# Editing a minibinder against UPF0246 protein COA72_08420

The target is the bacterial UPF0246 protein COA72_08420.

Target sequence: MLTILSPSKTQDFSLLSGVASSYPRQINQTNQLMVLMQKMSKPKLAELMSLSKTLSEQTYKKTQNFEFKDNPQNTKQALFAFKGEAFNHIDAKSFSSTNLIFAQSHLRIISGLYGVLRPLDLIQSYRLEMATKLANKNGRNIYDFWENTITDILNQDENEIIINLASNEYFKSIKKNRLKAKVITIHFREKKINMYKTIGVFAKQARGAMVNYLITNQITDSILLKKFNQDGYTFNQQHSSESDWVFTRG

Starting binder sequence: MTEKERRALKKANKALREVEKLLKKGKFDEARDLFVDAMFHFHLSDEIEDKIVRKFMRLMKKAKQ

A model of the two together, with the target as the first chain:
């Protein structure tokens, strides 16, 4: 069982020590994308990603400071570098060595720049969303750039069950009909009487909490995910199917 | 921003003010229920929704300190 998660736009590269690390497996593709981005002027980069003036300045600096060498400076393990609603609910700093080994084998973070990240893969600071319309040798956007590569890496890592906790933006990079594994998409909804609604911030927090739950309990059987009950969420059999598992609260 | 979004944002901010009133009275469960109920009655873009929900969460956290 392999779980997939979206990255975060926000990142923290403050010093982290005493944690094992690995290298991203798709560095050649990462470098090709970054060469394209480094050729862009600041105004063009801002237009491409719909950035405010402040974000444009920050993004341009990150892009120009990106290093292509084998051992770049200012790197951090992906699980600890990403911040945001989901990642703030993964208490990674409290993980034992056993938890980190389990996470490295059972969690993947889908990145527009890096492809398929393992939790301990060392990344540099960047901003590139999967839906960005960056023209490249393979087409007109990041989905075209990756082609089958993300899917093929996932097939190498898991052939039975993939738990989808990624947003649709990132899940769309995966060719579902090419996957060997069965996909189970997890949904978190607010419930009022007969009404159900996904509230984005709450759903992201719940995705992070579920990742924390499966890592700390070393869950390899998807049926055990149905016992998840943090923050008032419970599995809703009535609104679930074999491929779409719905958790509700309220 | 569209007229529908302005009306929805006005309703969302009104809900946040009612949340604050309930929290001052120590009525935390009622404040959460009021906020979530309000979210069923209007539509916001994802960006604006995220801001409104984060404001709600800051209010809840402050009130529990």
């Amino acid at each position: 069982m392999l779980t997939i998660l979206s990255p975060s736009k926000t990142q923290d590269f403050s010093l982290l020590s005493g944690v094992a690390s690995s290298y991203p497996r798709q560095i050649n593709q990462t470098n090709q994308l970054m060469v394209l981005m480094q050729k862009m002027s600041k105004p063009k980069l801002a237009e491409l990603m719909s950035l405010s003036k402040t974000l444009s300045e920050q993004t341009y600096k990150k892009t120009q400071n990106f290093e292509f060498k084998d051992n770049p400076q200012n790197t951090k393990q992906a699980l600890f570098a990403f911040k945001g609603e989901a990642f703030n609910h993964i208490d990674a700093k409290s993980f034992s060595s056993t938890n980190l080994i389990f996470a490295q084998s059972h969690l993947r973070i889908i990145s527009g720049l890096y492809g398929v990240l393992r939790p301990l893969d060392l990344i540099q600071s960047y901003r590139l969303e999967m839906a960005t319309k960056l023209a490249n040798k393979n087409g007109r956007n990041i989905y075209d750039f990756w082609e089958n590569t993300i899917t093929d890496i996932l097939n190498q890592d898991e052939n039975e069950i993939i738990i989808n906790l990624a947003s649709n933006e990132y899940f769309k990079s995966i060719k579902k009909n090419r996957l060997k594994a069965k996909v189970i998409t997890i949904h978190f909804r607010e419930k009022k009487i007969n009404m159900y609604k996904t509230i984005g911030v709450f759903a992201k927090q719940a995705r992070g909490a579920m990742v924390n739950y499966l890592i700390t309990n070393q869950i390899t059987d998807s049926i055990l995910l149905k016992k998840f009950n943090q923050d008032g969420y419970t599995f809703n059999q009535q609104h679930s199917s074999e491929s779409d598992w719905v958790f509700t609260r309220g | 921003m569209t007229e529908k979004e302005r009306r929805a944002l006005k309703k969302a901010n009104k809900a946040l003010r009612e949340v604050e009133k309930l929290l001052k009275k120590g009525k935390f469960d009622e404040a959460r229920d009021l906020f979530v109920d309000a979210m069923f009655h209007f539509h916001l873009s994802d960006e604006i929704e995220d801001k409104i929900v984060r404001k709600f969460m800051r209010l809840m956290k402050k009130a529990k300190q």

All structures and binding effects described here are computed, not measured.

## Helix 3 and the target's charged residues

Step 1 applies D50->M + R54->N to the starting binder, the initial baseline, and is strongly disfavored by the calculation. In the baseline, these helix 3 residues both lie against target V201, while D50 forms a salt bridge with target K204 and R54 with target E85. The variant cannot be placed reliably on the target. Losing the complementary charges is a plausible cause, although neither edit is tested alone.

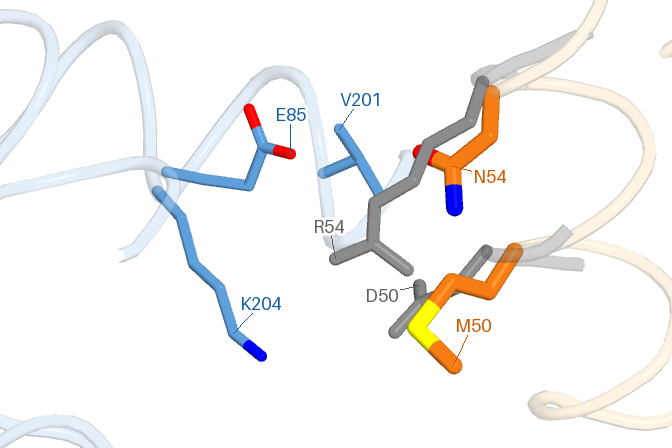
D50->M + R54->N beside target E85, V201 and K204, with old side chains in gray, new ones in orange and target residues in blue. Here and below, any dashes link polar atoms that lie close in one sampled model; the discussion ignores those that don't recur across predictions.

Step 2, R32->G + R54->M, is predicted to destabilize the complex. Binder R32, on helix 2, sits near the like charge of target R249; glycine removes that charge but makes no lasting contact. Binder M54 touches target E85 and V201 without the former salt bridge. Any relief from repulsion may be outweighed by the lost ion pair or by glycine's tendency to loosen a helix.

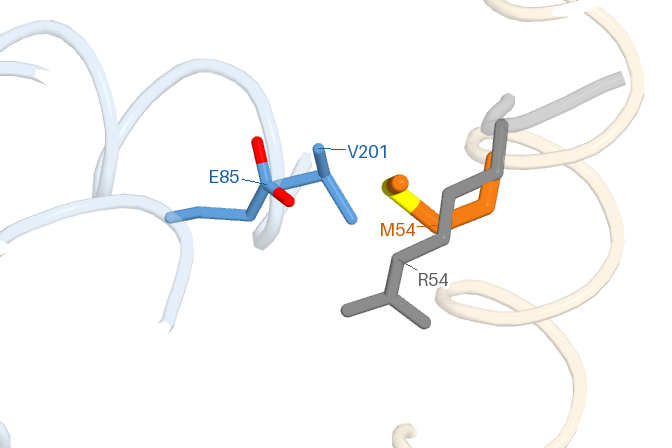
R54->M shown with target E85 and V201.

## Helix 2, the target strands and the F202 patch

Step 3 introduces M39->I + M57->A, with a large predicted loss of stability. Binder M39 contacts target I199 and makes a backbone hydrogen bond to target K197; I39 touches both but lacks the bond. On helix 3, M57 reaches target F202 and Q205, whereas the short A57 meets V201 instead. The binder shifts, bringing its R32 and F35 against target F202 and losing the hydrogen bonds from its F42 to target K197 and its E49 to target G200. Either isoleucine's branching or alanine's small size could prompt this movement.

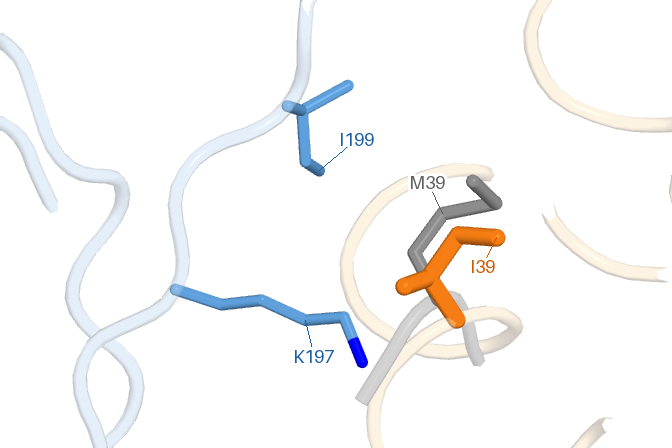
M39->I shown with target K197 and I199.

In step 4, F40->Q + D50->L is heavily disfavored. Binder F40, on helix 2, rests across the target strand residues E190, K191, K192, M195, Y196 and K197. Several are charged, but their hydrocarbon stems offer a surface suited to a flat, nonpolar ring. Glutamine gives up that ring, and leucine cannot preserve D50's salt bridge to target K204. No dependable binding arrangement emerges, and either loss could contribute.

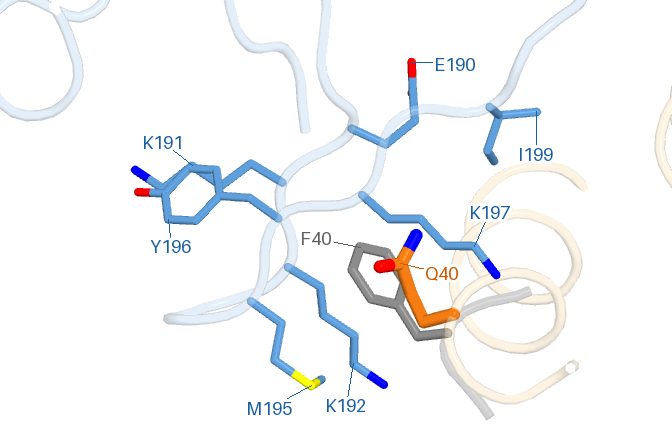
F40->Q overlaid on the baseline pose, among target E190, K191, K192, M195, Y196, K197 and I199.

Step 5 tests F40->N alone, and the calculation again disfavors the edit strongly. The broad contact between binder F40 and the target strands gives way to a model with no trustworthy placement. A change at this position is therefore enough to upset the predicted complex, probably because a small polar amide cannot cover the surface that the ring occupies.

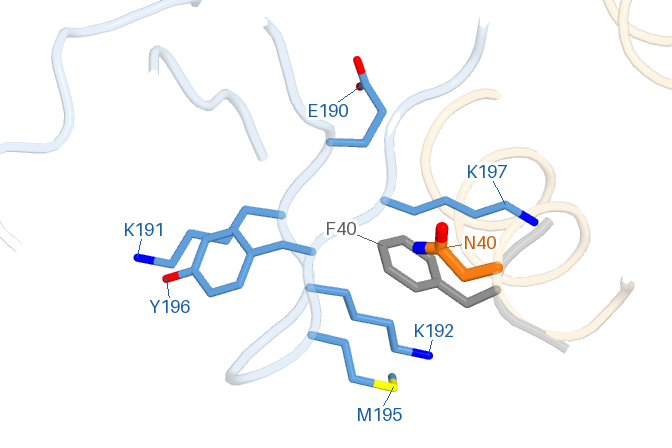
F40->N overlaid on the baseline pose, with target E190 to K192 and M195 to K197.

Step 6, F35->Y, is predicted to destabilize the complex severely. Binder F35, on helix 2, only grazes target F202, yet adding a hydroxyl leaves the binder without a well-defined position on the target. The contacts do not explain so large an effect.

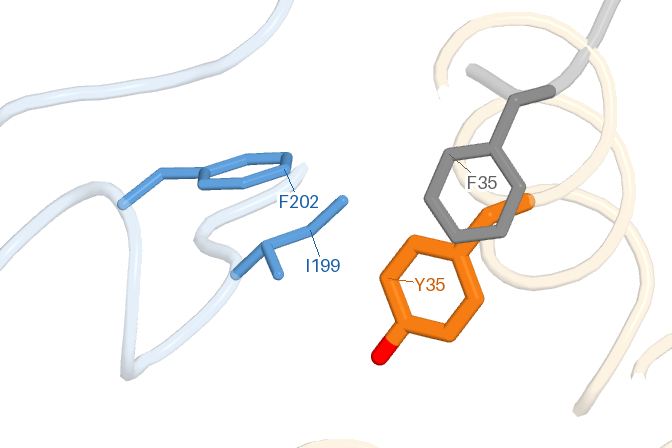
F35->Y shown with target I199 and F202.

Step 7 combines F40->I + F56->W and is disfavored by the calculation. Binder I40 retains contact with target K192, M195 and K197 but misses E190, K191 and Y196. On helix 3, W56 meets target F202 as F56 does. Binder R32 and F35 gain some packing, but M39 and F42 lose their backbone hydrogen bonds to target K197, and E49 loses its bond to target G200. Nonpolar character alone seems insufficient at position 40, although the tryptophan may share responsibility.

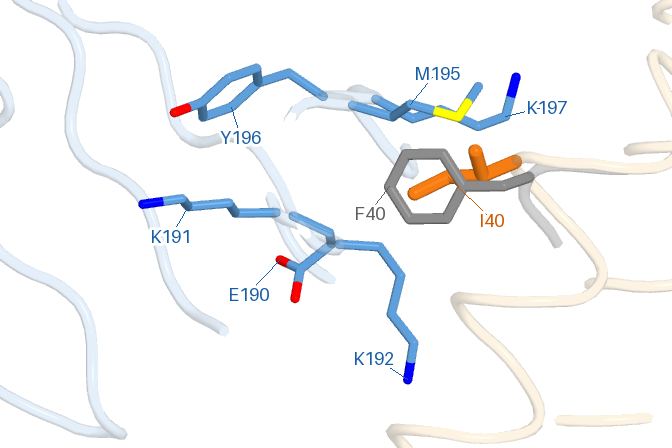
F40->I beside target E190 to K192 and M195 to K197.

Step 8, R32->F, is predicted to stabilize the complex and becomes the new baseline. Where binder R32 places a positive charge near target R249, F32 packs against both R249 and target F202. The likely benefit is twofold: repulsion disappears, and a ring fills space beside the target's aromatic side chain. The glycine of step 2 also removes the charge but supplies no such packing.

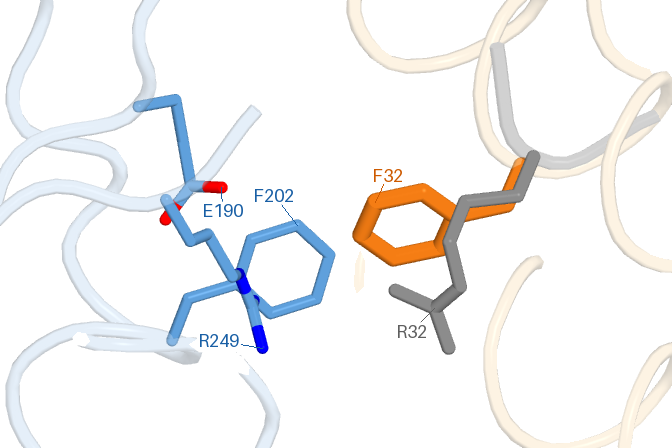
R32->F shown with target E190, F202 and R249.

Step 9 adds F40->Y to the baseline carrying F32 and is sharply disfavored. Tyrosine preserves the ring that binder F40 lays across the target strands, yet the variant has no reliable docked structure. Aromaticity is evidently not enough. The site may lack room for the hydroxyl, or may bury it without a hydrogen-bonding partner.

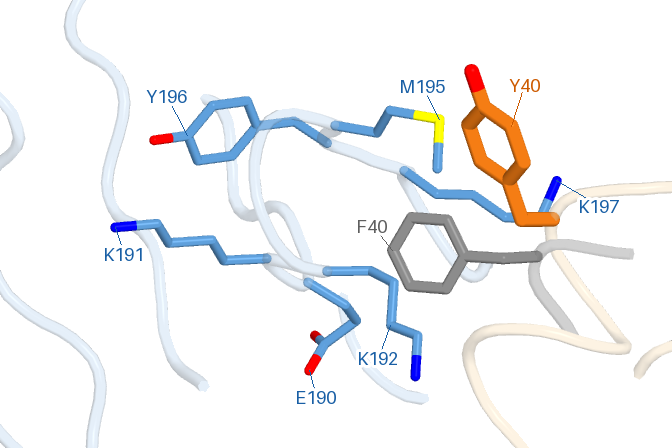
F40->Y among target E190 to K192 and M195 to K197.

## The loop and the flanking helices

Step 10, F42->V + M57->Q, is favored by the calculation, and both edits join F32 in the baseline. In the binder's loop, V42 keeps the hydrogen bond to target K197, which uses the backbone and so does not require a ring. Binder Q57 retains methionine's contact with target F202 and adds a hydrogen bond to target Q205. Glutamine's hydrocarbon stem and polar tip appear to suit these neighbors, but the gain cannot be assigned to either edit alone.

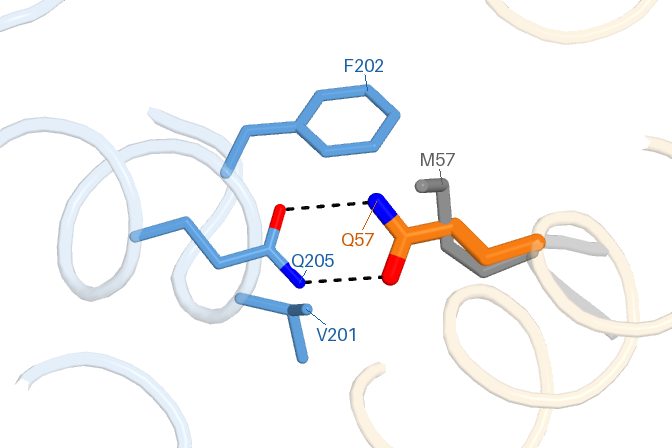
M57->Q shown with target V201, F202 and Q205.

In step 11, M39->Y + F40->H is predicted to weaken the complex greatly. The binder moves: Y39 makes its backbone hydrogen bond to target K192 instead of K197, while H40 abandons most of the F40 site, bonding to target E190 and touching G250. Binder V42 also loses its bond to target K197, and packing is lost between binder F32 and target R249 and between binder D37 and target K192. The new contacts apparently fail to compensate for the original alignment along the strands.

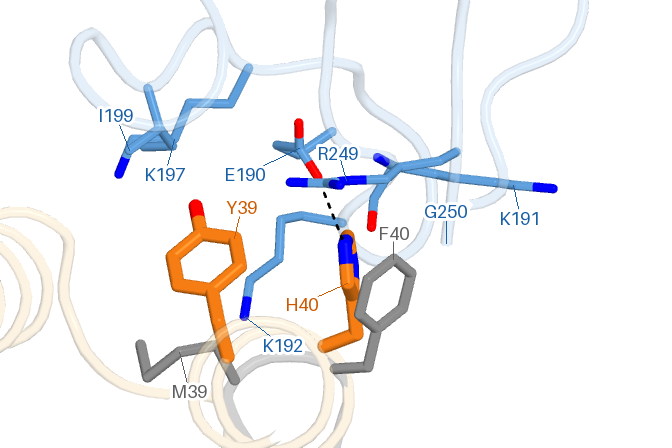
M39->Y + F40->H, with the old binder overlaid on the new pose, near target E190, K192, K197, I199 and G250.

Step 12, Q57->L, leaves predicted stability essentially unchanged, so the baseline keeps Q57. Binder L57 still lies against target F202 but cannot hydrogen-bond to Q205 through its side chain. That bond therefore seems dispensable, or leucine's nonpolar surface makes up for it. This cautions against crediting the gain in step 10 to the new hydrogen bond.

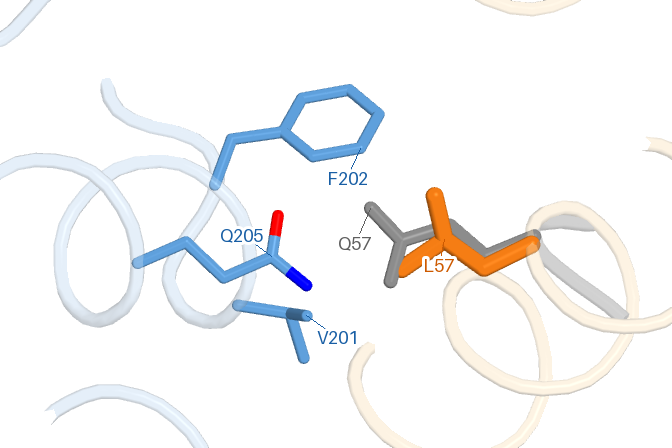
Q57->L beside target V201, F202 and Q205.

Step 13 makes the edits R54->M + Q57->R, which the calculation strongly disfavors. Binder M54 again exchanges the salt bridge to target E85 for packing against E85 and V201. Binder R57 stays against target F202 but loses the bond to Q205. Since leucine tolerates that loss, likelier causes are the missing polar partner for E85, the new charge beside F202, or both.

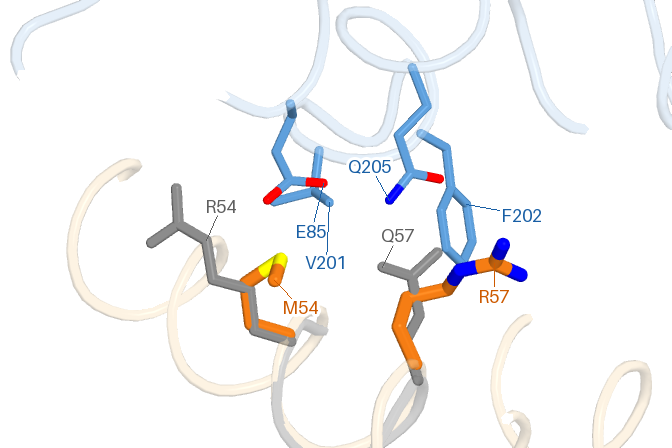
R54->M + Q57->R shown with target E85, V201, F202 and Q205.

Step 14, D33->K + R54->Y, is about neutral in the calculation, and neither edit is retained. Binder D33, on helix 2, only brushes target K192, and K33 has no persistent target contact. Binder Y54 replaces the salt bridge with a hydrogen bond to target E85 and packs against E85 and V201. Position 54 may thus need a long hydrogen-bond donor more than a charge: methionine lacks the donor, and asparagine lacks the reach. Every edit at this position comes paired with another, so the inference is tentative.

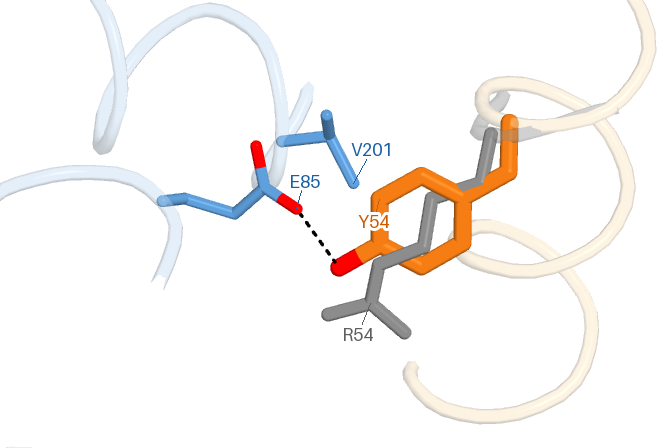
R54->Y beside target E85 and V201.

Step 15, F32->H + F40->L, is predicted to destabilize the complex greatly. Binder H32 only skims target R249 and loses the contact with F202. Binder L40 reaches just K192 and K197 on the target strands, and binder M39 separates from target I199. New contacts from binder H41 to target M195 and from binder E49 to target K197 do not rescue the variant. Reduced packing at both edited positions is the probable cause.

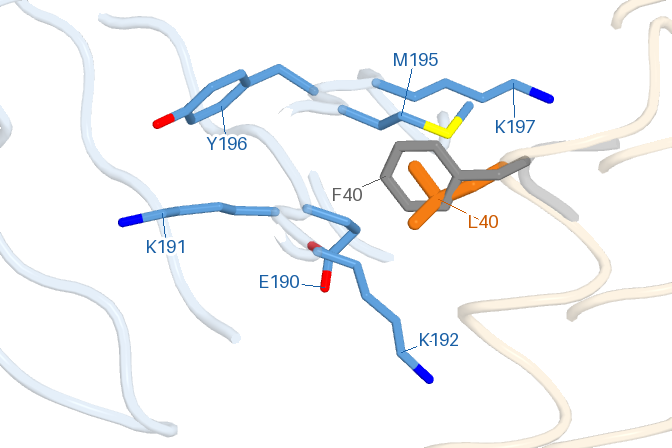
F40->L among target E190 to K192 and M195 to K197.

## The interface as a whole

The best design carries R32->F + F42->V + M57->Q. The calculation favors it strongly over the starting binder and models its interface with confidence.

Final binder sequence: MTEKERRALKKANKALREVEKLLKKGKFDEAFDLFVDAMFHVHLSDEIEDKIVRKFQRLMKKAKQ

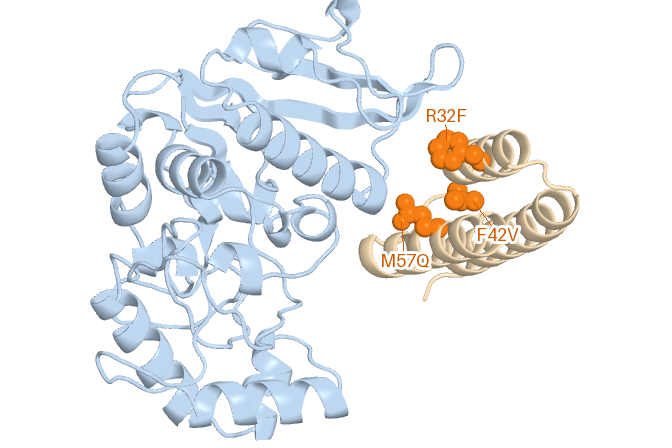
The final complex, with the target in pale blue, the binder in pale orange and the side chains from R32->F + F42->V + M57->Q as orange spheres.

The predictions favor a binder that lays F40 across the target strands, with backbone hydrogen bonds from positions 39 and 42 to target K197. They also favor nonpolar packing around target F202, supplied by binder F32, F35, V53 and F56. At position 32, phenylalanine is preferred to a positive charge facing target R249. At position 57, glutamine and leucine serve about equally.

Around these contacts, the favored design pairs binder D37 with target K192, binder D50 with target K204, and binder E49 with the backbone of target G200. Target E85 appears to prefer a long hydrogen-bond donor at binder position 54, such as arginine or possibly tyrosine.

The predictions argue most directly against replacing binder F40, even with tyrosine, and against adding a hydroxyl to F35. Less certainly, because the edits are paired, they discourage replacing M39, removing the charge of D50, using methionine or asparagine at position 54, and placing alanine or arginine at position 57.